# Mutating a minibinder against flagellar FliJ

The target was the flagellar FliJ protein from a Gammaproteobacteria bacterium.

Target sequence: MKNSTAWEILAERETAALGKLSQRKRSLSLEKARLEKRIKDIDKYILEYTSGIKEETEFEKSMQKINTNMKMVTQLATGRKELEKIHSECQLALEVVTSGIMRHQEELLKYNKVRENKRFQMELKEKTIENKELDSLALSGFISSQR

Starting binder: MSKELKRLRRIVELFKELLEILQEIYEISIKRGNKKRAKRSLKYIDFVADQLSDAMRQVKEEEEEEEEEEEEEE

The predicted pose of the binder on its target:
Amino acid sequence: MKNSTAWEILAERETAALGKLSQRKRSLSLEKARLEKRIKDIDKYILEYTSGIKEETEFEKSMQKINTNMKMVTQLATGRKELEKIHSECQLALEVVTSGIMRHQEELLKYNKVRENKRFQMELKEKTIENKELDSLALSGFISSQR
Amino acid sequence: MSKELKRLRRIVELFKELLEILQEIYEISIKRGNKKRAKRSLKYIDFVADQLSDAMRQVKEEEEEEEEEEEEEE
Repeated sequence: MKNSTAWEILAERETAALGKLSQRKRSLSLEKARLEKRIKDIDKYILEYTSGIKEETEFEKSMQKINTNMKMVTQLATGRKELEKIHSECQLALEVVTSGIMRHQEELLKYNKVRENKRFQMELKEKTIENKELDSLALSGFISSQR
Repeated sequence: MSKELKRLRRIVELFKELLEILQEIYEISIKRGNKKRAKRSLKYIDFVADQLSDAMRQVKEEEEEEEEEEEEEE
């Protein structure tokens, strides 16, 4: 009983750790997806903006408008670069969390197998005692029924 | 409803979207303790805000030019 409680405590610790890591993995996955969407948005905006620069250069003569377009491309590219860095950091964090989840799952499996084996041995002992009692009763009944 | 006015209005929309993204980068940088990225993001936010103001001024100027052209045609 007390030994089973020790393995139950260890299994509960692993389960709690898995819960925390699963929450963190879900949060990081949502953040990663959000970052990927923002990177795609910026790529779309860069394409739209550069298409506008080509068209404006053909039809517009104002140097001020040309300078504004070039500043926009530079800022979009800068934002994209920063998002890529944050995305890479998020991906690395996901890899660490996933490795941690795998380690805790392995430990939990180990502890649960020990608990299962101990429960099975207790059941075998109970069944062995029960079978010995049934054998004694059968013998007693046979002896009593001697014709 | 000139081609140039539509393009200028779209440029304003793009600056607004970029500003949102930079603000998000700033917030993430603060949450993660990356002071360098946070300072850089604030600098970019300030610059983009200035560019947004300039683009909005150009939209207003283009709207006034189109109003003048419509009045001259009639």

All structures and outcomes here are computed predictions, with no experiment behind them.

## Candidate 1

In the binder's first helix, p.Arg10Leu + p.Phe15Met + p.Leu18Gly replaced a salt bridge to target Glu48, a contact with target Met72, and packing against target Gln75 and Leu76, respectively. The set was predicted to be deleterious, and the starting design remained the baseline. No reliable binding arrangement emerged. Glycine removes a side chain and favors helices poorly, but any of the three could have contributed.

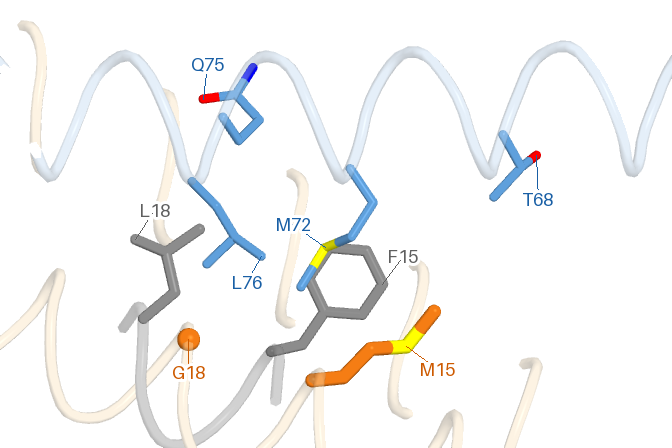
Binder p.Leu18Gly and p.Phe15Met near target Met72, Gln75 and Leu76, with old side chains gray, new ones orange and target residues blue. Only one of the repeated predictions is pictured each time, with dashes for its possible hydrogen bonds; the text follows the consensus of the predictions, so the two can differ.

## Candidate 2

Binder Glu17, changed by p.Glu17Met, had formed a salt bridge with target Arg38 and both hydrogen-bonded to and rested against target Tyr45. The prediction was that this mutation was damaging. The binder's placement became uncertain, perhaps because flexible methionine offered too little to replace the polar contacts.

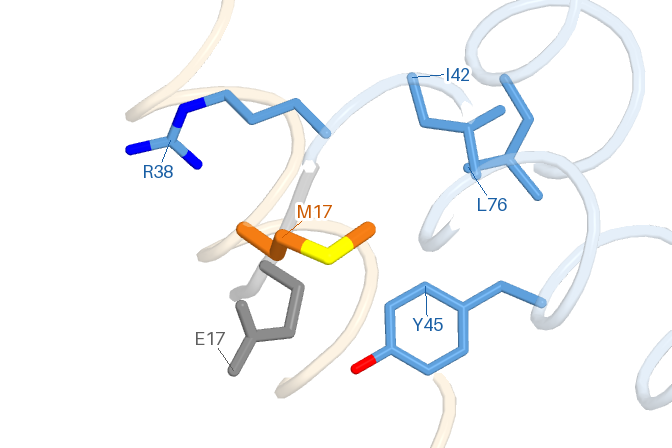
Binder p.Glu17Met with target Arg38, Ile42, Tyr45 and Leu76.

## Candidate 3

The pair p.Leu14Phe + p.Leu22Gln altered two first-helix leucines. Leu14 lay against target Tyr45 and Tyr49, while Leu22 had no consistent target partner. Together they were predicted to be deleterious, leaving no dependable model of the complex. Phenylalanine may have crowded the tyrosines, or glutamine may have disturbed the binder's own packing.

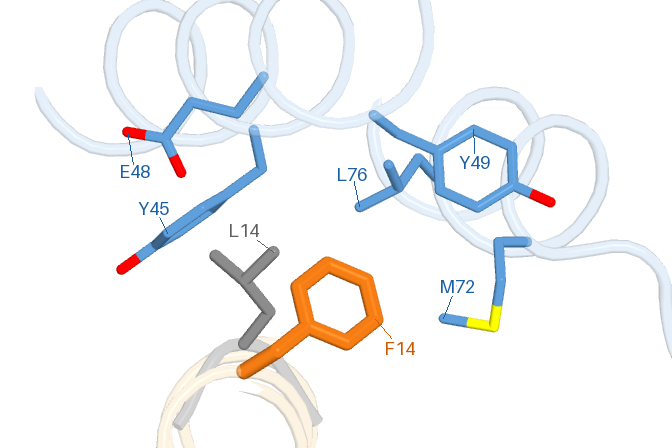
Binder p.Leu14Phe with target Tyr45, Tyr49 and Met72.

## Candidate 4

With p.Glu24Asp + p.Gln58Pro, the affected residues were binder Glu24, which bridged to target Arg34 and Arg38, and second-helix Gln58, which grazed target Lys65. A damaging effect was predicted, and the docking was unresolved. Aspartate has less reach and proline disrupts helices, so either offered a plausible cause.

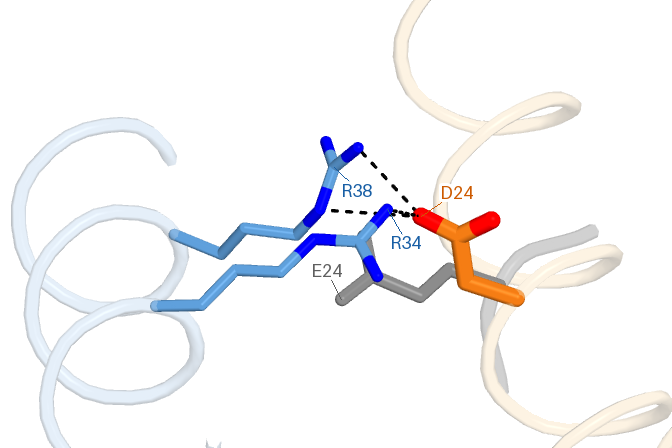
Binder p.Glu24Asp with target Arg34 and Arg38.

## Candidate 5

Next came p.Arg32Ser + p.Gln58Asn. Binder Arg32, in the first helix, had salt bridges to target Glu31 and Glu89, and Gln58 had its faint contact with target Lys65. The pair was predicted to be deleterious. With no trustworthy placement, lost charge pairing could not be distinguished from the lower helix preference of the new residues.

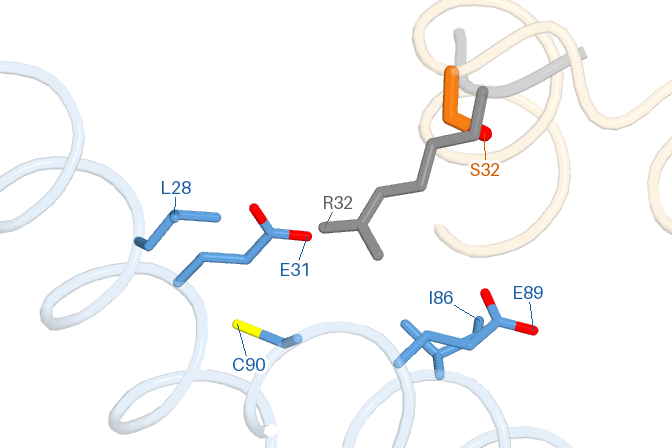
Binder p.Arg32Ser with target Glu31, Ile86 and Glu89.

## Candidate 6

In p.Glu4Asp + p.Leu18Pro, binder Glu4 had no regular target contact, whereas Leu18 sat against target Gln75 and Leu76. This combination was predicted to be damaging and gave no settled complex. Proline in the middle of the first helix was the likelier cause, although it was not tested alone.

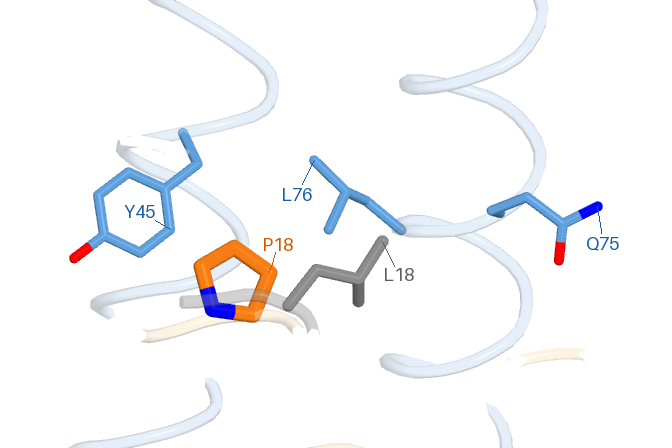
Binder p.Leu18Pro with target Tyr45, Gln75 and Leu76.

## Candidate 7

The mutation p.Arg40Leu changed a second-helix residue that paired with target Glu82 while lying near the like charge of target Lys85. It was predicted to be strongly deleterious. The binder could not be positioned reliably, suggesting that in this background the salt bridge outweighed any repulsion.

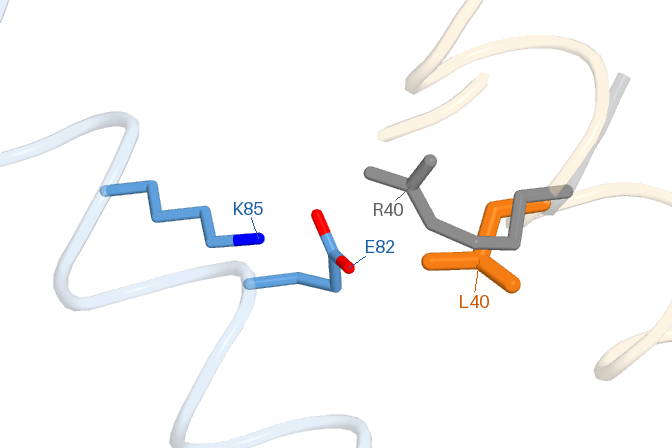
Binder p.Arg40Leu, laid onto the earlier design's pose, with target Glu82 and Lys85.

## Candidate 8

On its own, p.Phe15Leu replaced the binder ring that leaned on target Met72. The predicted effect was damaging, with no well-defined binding mode. Leucine is also hydrophobic, so shape may have mattered more than general greasiness.

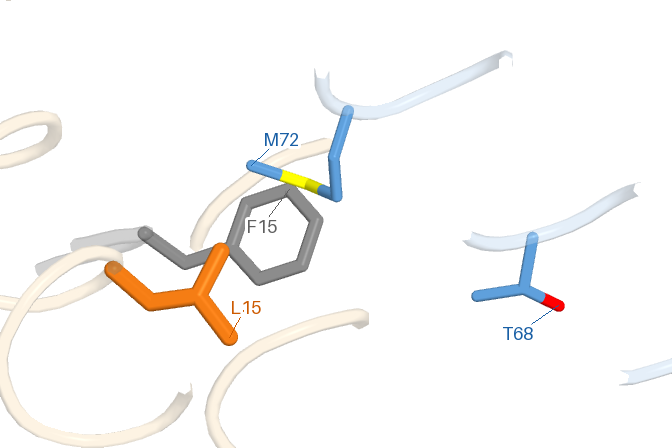
Binder p.Phe15Leu with target Thr68 and Met72.

## Candidate 9

The three residues changed by p.Arg10His + p.Phe15Leu + p.Arg40Asn had contacted target Glu48, Met72 and Glu82, respectively. The trio was predicted to be deleterious, and its docking stayed uncertain. It combined an already unfavorable leucine with the likely loss of two salt bridges.

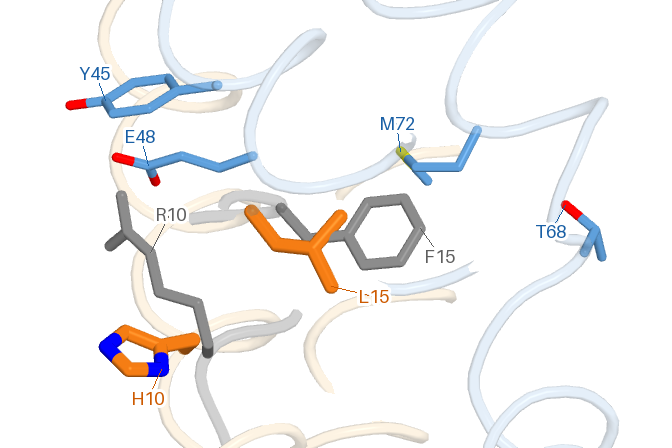
Binder p.Phe15Leu and p.Arg10His with target Tyr45, Glu48 and Met72.

## Candidate 10

In the second helix, p.Val48Thr replaced a valine that rested against target Gln75. The mutation was predicted to be beneficial and entered the baseline. Thr48 only brushed Gln75, so the contacts did not explain the gain. A hydroxyl on a similarly sized side chain may simply have suited this polar neighbor.

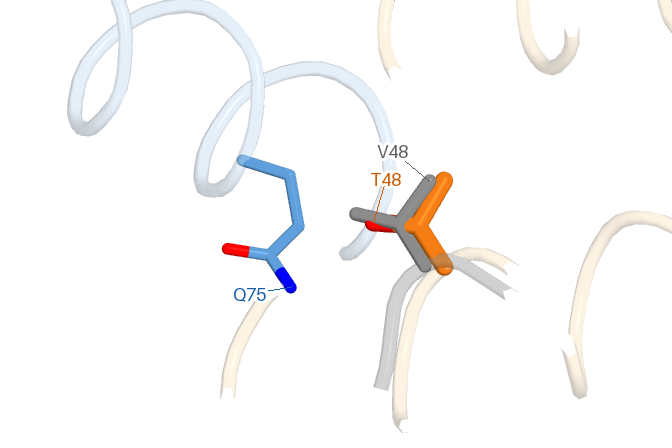
Binder p.Val48Thr with target Gln75.

## Candidate 11

The combination p.Phe15Tyr + p.Glu17Phe + p.Arg40Leu changed residues that, in the new baseline, contacted target Met72, Tyr45 and Glu82, respectively. It was predicted to be neutral and was not carried forward. Tyr15 kept Met72, Phe17 spread across target Asp41, Ile42, Tyr45 and Leu76, and Leu40 scarcely reached Glu82. Binder Arg7 also came against target Lys65. The broader packing may have offset the lost salt bridge, whose value evidently depended on context.

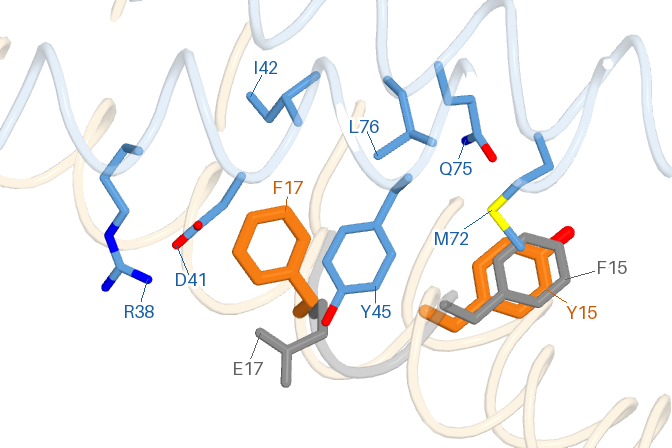
Binder p.Glu17Phe and p.Phe15Tyr with target Asp41, Ile42, Tyr45, Met72 and Leu76.

## Candidate 12

Two arginines changed in p.Arg7Met + p.Arg40Tyr. Binder Arg7, early in the first helix, touched target Gly52 and hydrogen-bonded to its backbone, while Arg40 paired with target Glu82. The predicted result was severely damaging. Both replacements still touched those partners, but the hydrogen bond and salt bridge were gone, and packing alone apparently did not compensate.

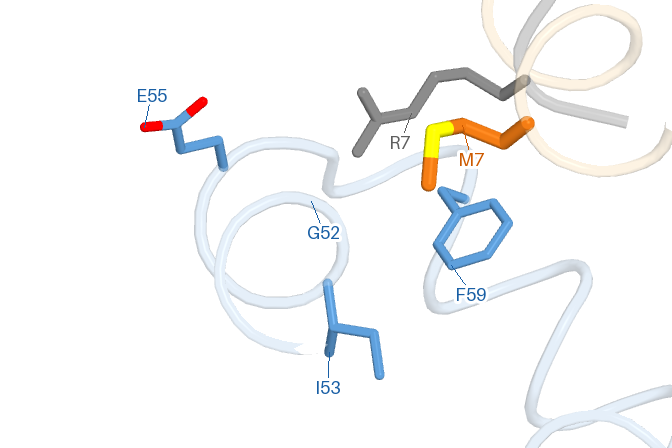
Binder p.Arg7Met with target Gly52, Ile53 and Glu55.

## Candidate 13

Adjacent residues changed in p.Leu14Val + p.Phe15Tyr. Binder Leu14 met target Tyr45, Tyr49 and Met72, and Phe15 also met Met72. The pair was predicted to be strongly advantageous and joined Thr48 in the baseline. Val14 kept all three partners and added target Leu76, while Tyr15 retained Met72. Binder Ile11 gained Met72 too, and Arg7 lay against target Lys65 despite their like charges. The smaller valine may have let the helix seat more closely, though neither mutation was isolated.

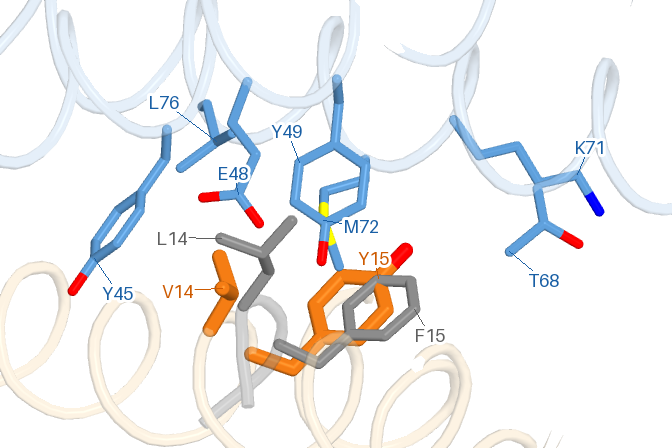
Binder p.Leu14Val and p.Phe15Tyr with target Tyr45, Tyr49, Met72 and Leu76.

## Candidate 14

The same patch was altered by p.Ile11Gly + p.Val14Ile + p.Tyr15Val. All three old residues touched target Met72; Ile11 also met target Tyr49, and Val14 met target Tyr45, Tyr49 and Leu76. The set was predicted to be tolerated, with no real gain, so the baseline stood. Gly11 hardly reached Tyr49, Ile14 exchanged Met72 for target Glu48, and Val15 kept Met72. Binder Glu17 lost a hydrogen bond to Tyr45, and Arg10 approached target Lys44. The contacts left this tolerance unexplained, but a ring at position 15 was not indispensable here.

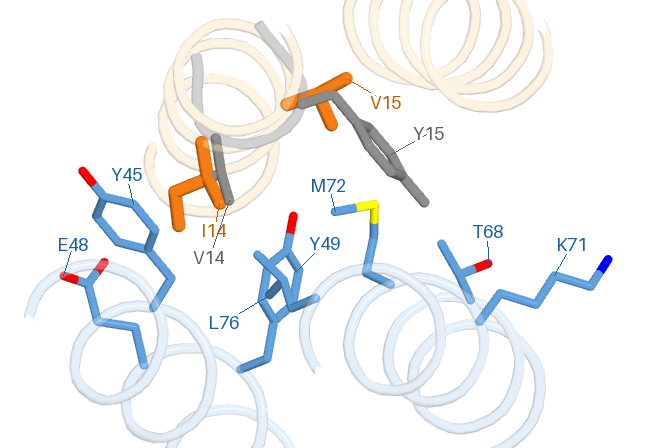
Binder p.Val14Ile and p.Tyr15Val with target Tyr45, Glu48, Tyr49 and Met72.

## Candidate 15

Along the second helix, p.Arg37Asn + p.Arg40Lys + p.Phe47Met changed three contacts. Binder Arg37 bridged to target Glu82 and Glu89 and lay on Ile86, Arg40 bridged to Glu82, and Phe47 met target Gln75. A deleterious effect was predicted. Asn37 made only a hydrogen bond to target Lys85, Lys40 touched Glu82 without a salt bridge and remained near Lys85, and Met47 skimmed Gln75. Lost pairing with the acidic patch probably contributed.

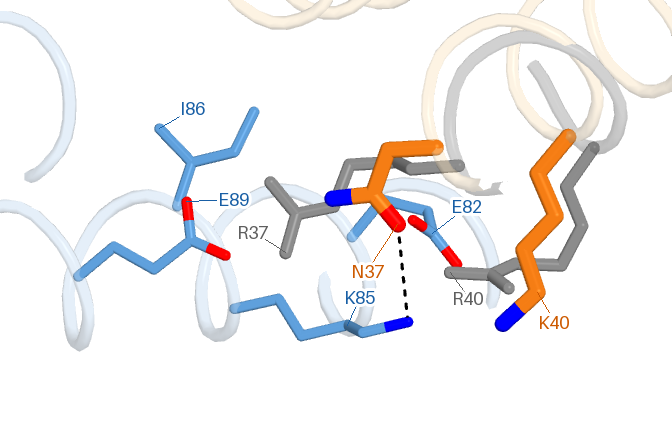
Binder p.Arg37Asn and p.Arg40Lys with target Glu82, Lys85, Ile86 and Glu89.

## Candidate 16

Before p.Tyr15Phe + p.Ile25Asn + p.Arg32Gln, binder Tyr15 contacted target Met72, Ile25 nestled against target Glu82, Leu83 and Ile86, and Arg32 paired with target Glu31. The combination was predicted to be highly damaging. The binder docked differently, with Phe15 at target Arg38, Gln32 at target Lys65, and Asn25 loosely near target Tyr49, Asn69 and Met72. Making position 25 polar may have removed a hydrophobic anchor.

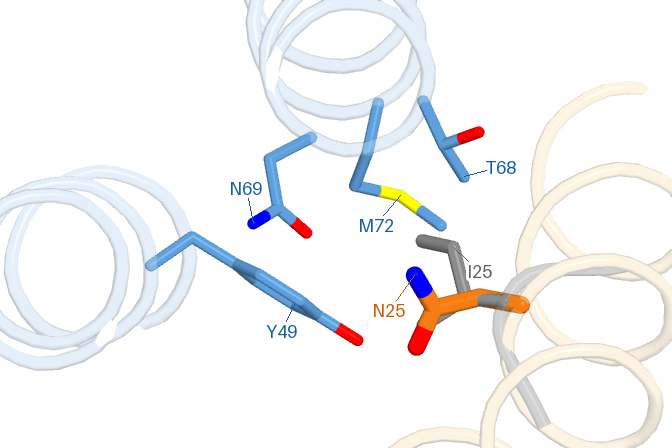
Binder p.Ile25Asn, with the old binder laid onto the new pose, near target Tyr49, Asn69 and Met72.

## Candidate 17

In p.Ile25Val + p.Tyr44Arg, the old isoleucine touched target Glu82, Leu83 and Ile86, and the second-helix tyrosine covered target Thr78 and Glu82. These mutations were predicted to be deleterious. Both new residues lost Glu82 while keeping their other partners. Binder Arg32 regained a salt bridge to target Glu89, which apparently did not make up for the thinner packing.

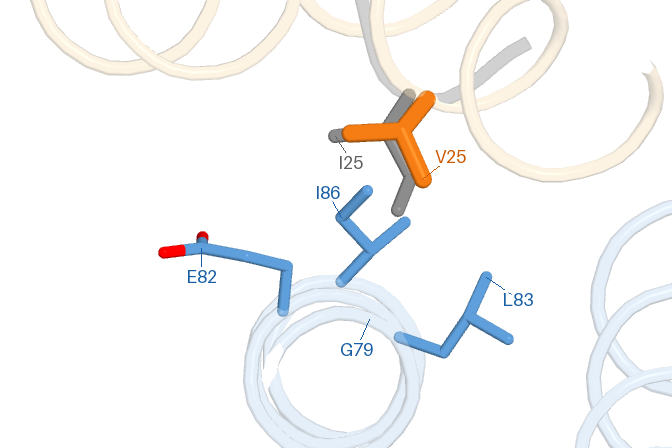
Binder p.Ile25Val with target Glu82, Leu83 and Ile86.

## Candidate 18

The set p.Arg7Tyr + p.Ile11Asn + p.Glu17Asp fell in the first helix. Binder Arg7 lay against the like-charged target Lys65, and Ile11 touched target Tyr49 and Met72. Glu17 bridged to target Arg38, hydrogen-bonded and packed with Tyr45, and sat near the like-charged Asp41. The set was predicted to be advantageous and became part of the baseline. Tyr7 kept Lys65 and hydrogen-bonded to target Asn69, while Asn11 gave up Met72 but added a hydrogen bond to Tyr49. Asp17 retained its Tyr45 contacts and withdrew from both Arg38 and Asp41. Less repulsion and new hydrogen bonds plausibly helped, though the individual contributions were unknown.

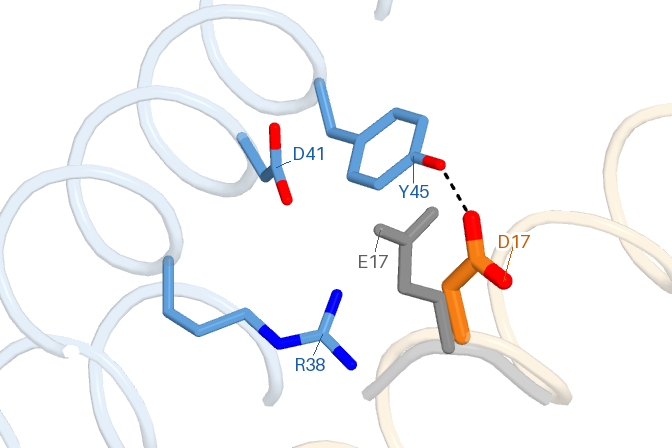
Binder p.Glu17Asp with target Arg38, Asp41 and Tyr45.

## Candidate 19

Applied alone, p.Arg32Ser replaced the binder arginine that paired with target Glu31. The predicted effect was neutral, and the baseline was retained. Ser32 had no lasting target contact, suggesting that this peripheral salt bridge was dispensable in this background. The result did not settle which mutation had harmed candidate 5.

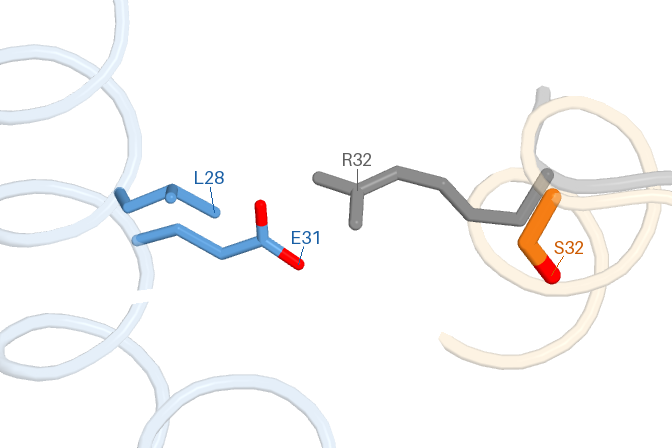
Binder p.Arg32Ser with target Leu28 and Glu31.

## The resulting design

The best design was candidate 18, carrying p.Arg7Tyr + p.Ile11Asn + p.Leu14Val + p.Phe15Tyr + p.Glu17Asp + p.Val48Thr. It was predicted to be far better than the start, with a confidently modelled interface.

Final binder: MSKELKYLRRNVEVYKDLLEILQEIYEISIKRGNKKRAKRSLKYIDFTADQLSDAMRQVKEEEEEEEEEEEEEE

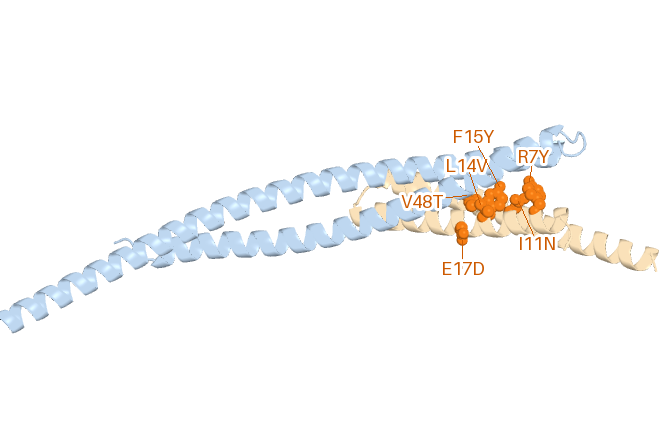
The final complex, with the target pale blue, the binder pale orange and side chains differing from the start shown as orange spheres.

## What the predictions favor against FliJ

The predictions favored a hydrophobic stripe along the binder's first helix. Compact, branched Val14 fitted among target Tyr45, Tyr49, Met72 and Leu76, with Tyr15 beside Met72. Leu18 covered target Gln75 and Leu76, and Ile21, Ile25 and Ile28 continued across target Ile42, Leu83 and Ile86. On the second helix, aromatic Tyr44 and Phe47 lay over target Thr78 and Gln75, with small, polar Thr48 alongside.

Around that stripe, the favored design placed hydrogen-bonding side chains at binder positions 7, 11 and 17, facing target Asn69, Tyr49 and Tyr45. Binder Glu20 and Glu24 met the basic patch of target Arg34 and Arg38. Binder Arg10 paired with target Glu48, and Arg37 and Arg40 with the acidic patch of target Glu82 and Glu89. Arg32 appeared optional by the end.

The clearest changes to avoid, each unfavorable alone in the starting design, were leucine at position 40 or 15 and methionine at 17. Evidence from combinations also argued against proline within the helices, glycine at 18, phenylalanine at 14, a smaller or polar residue at 25, and removing the charge at 37.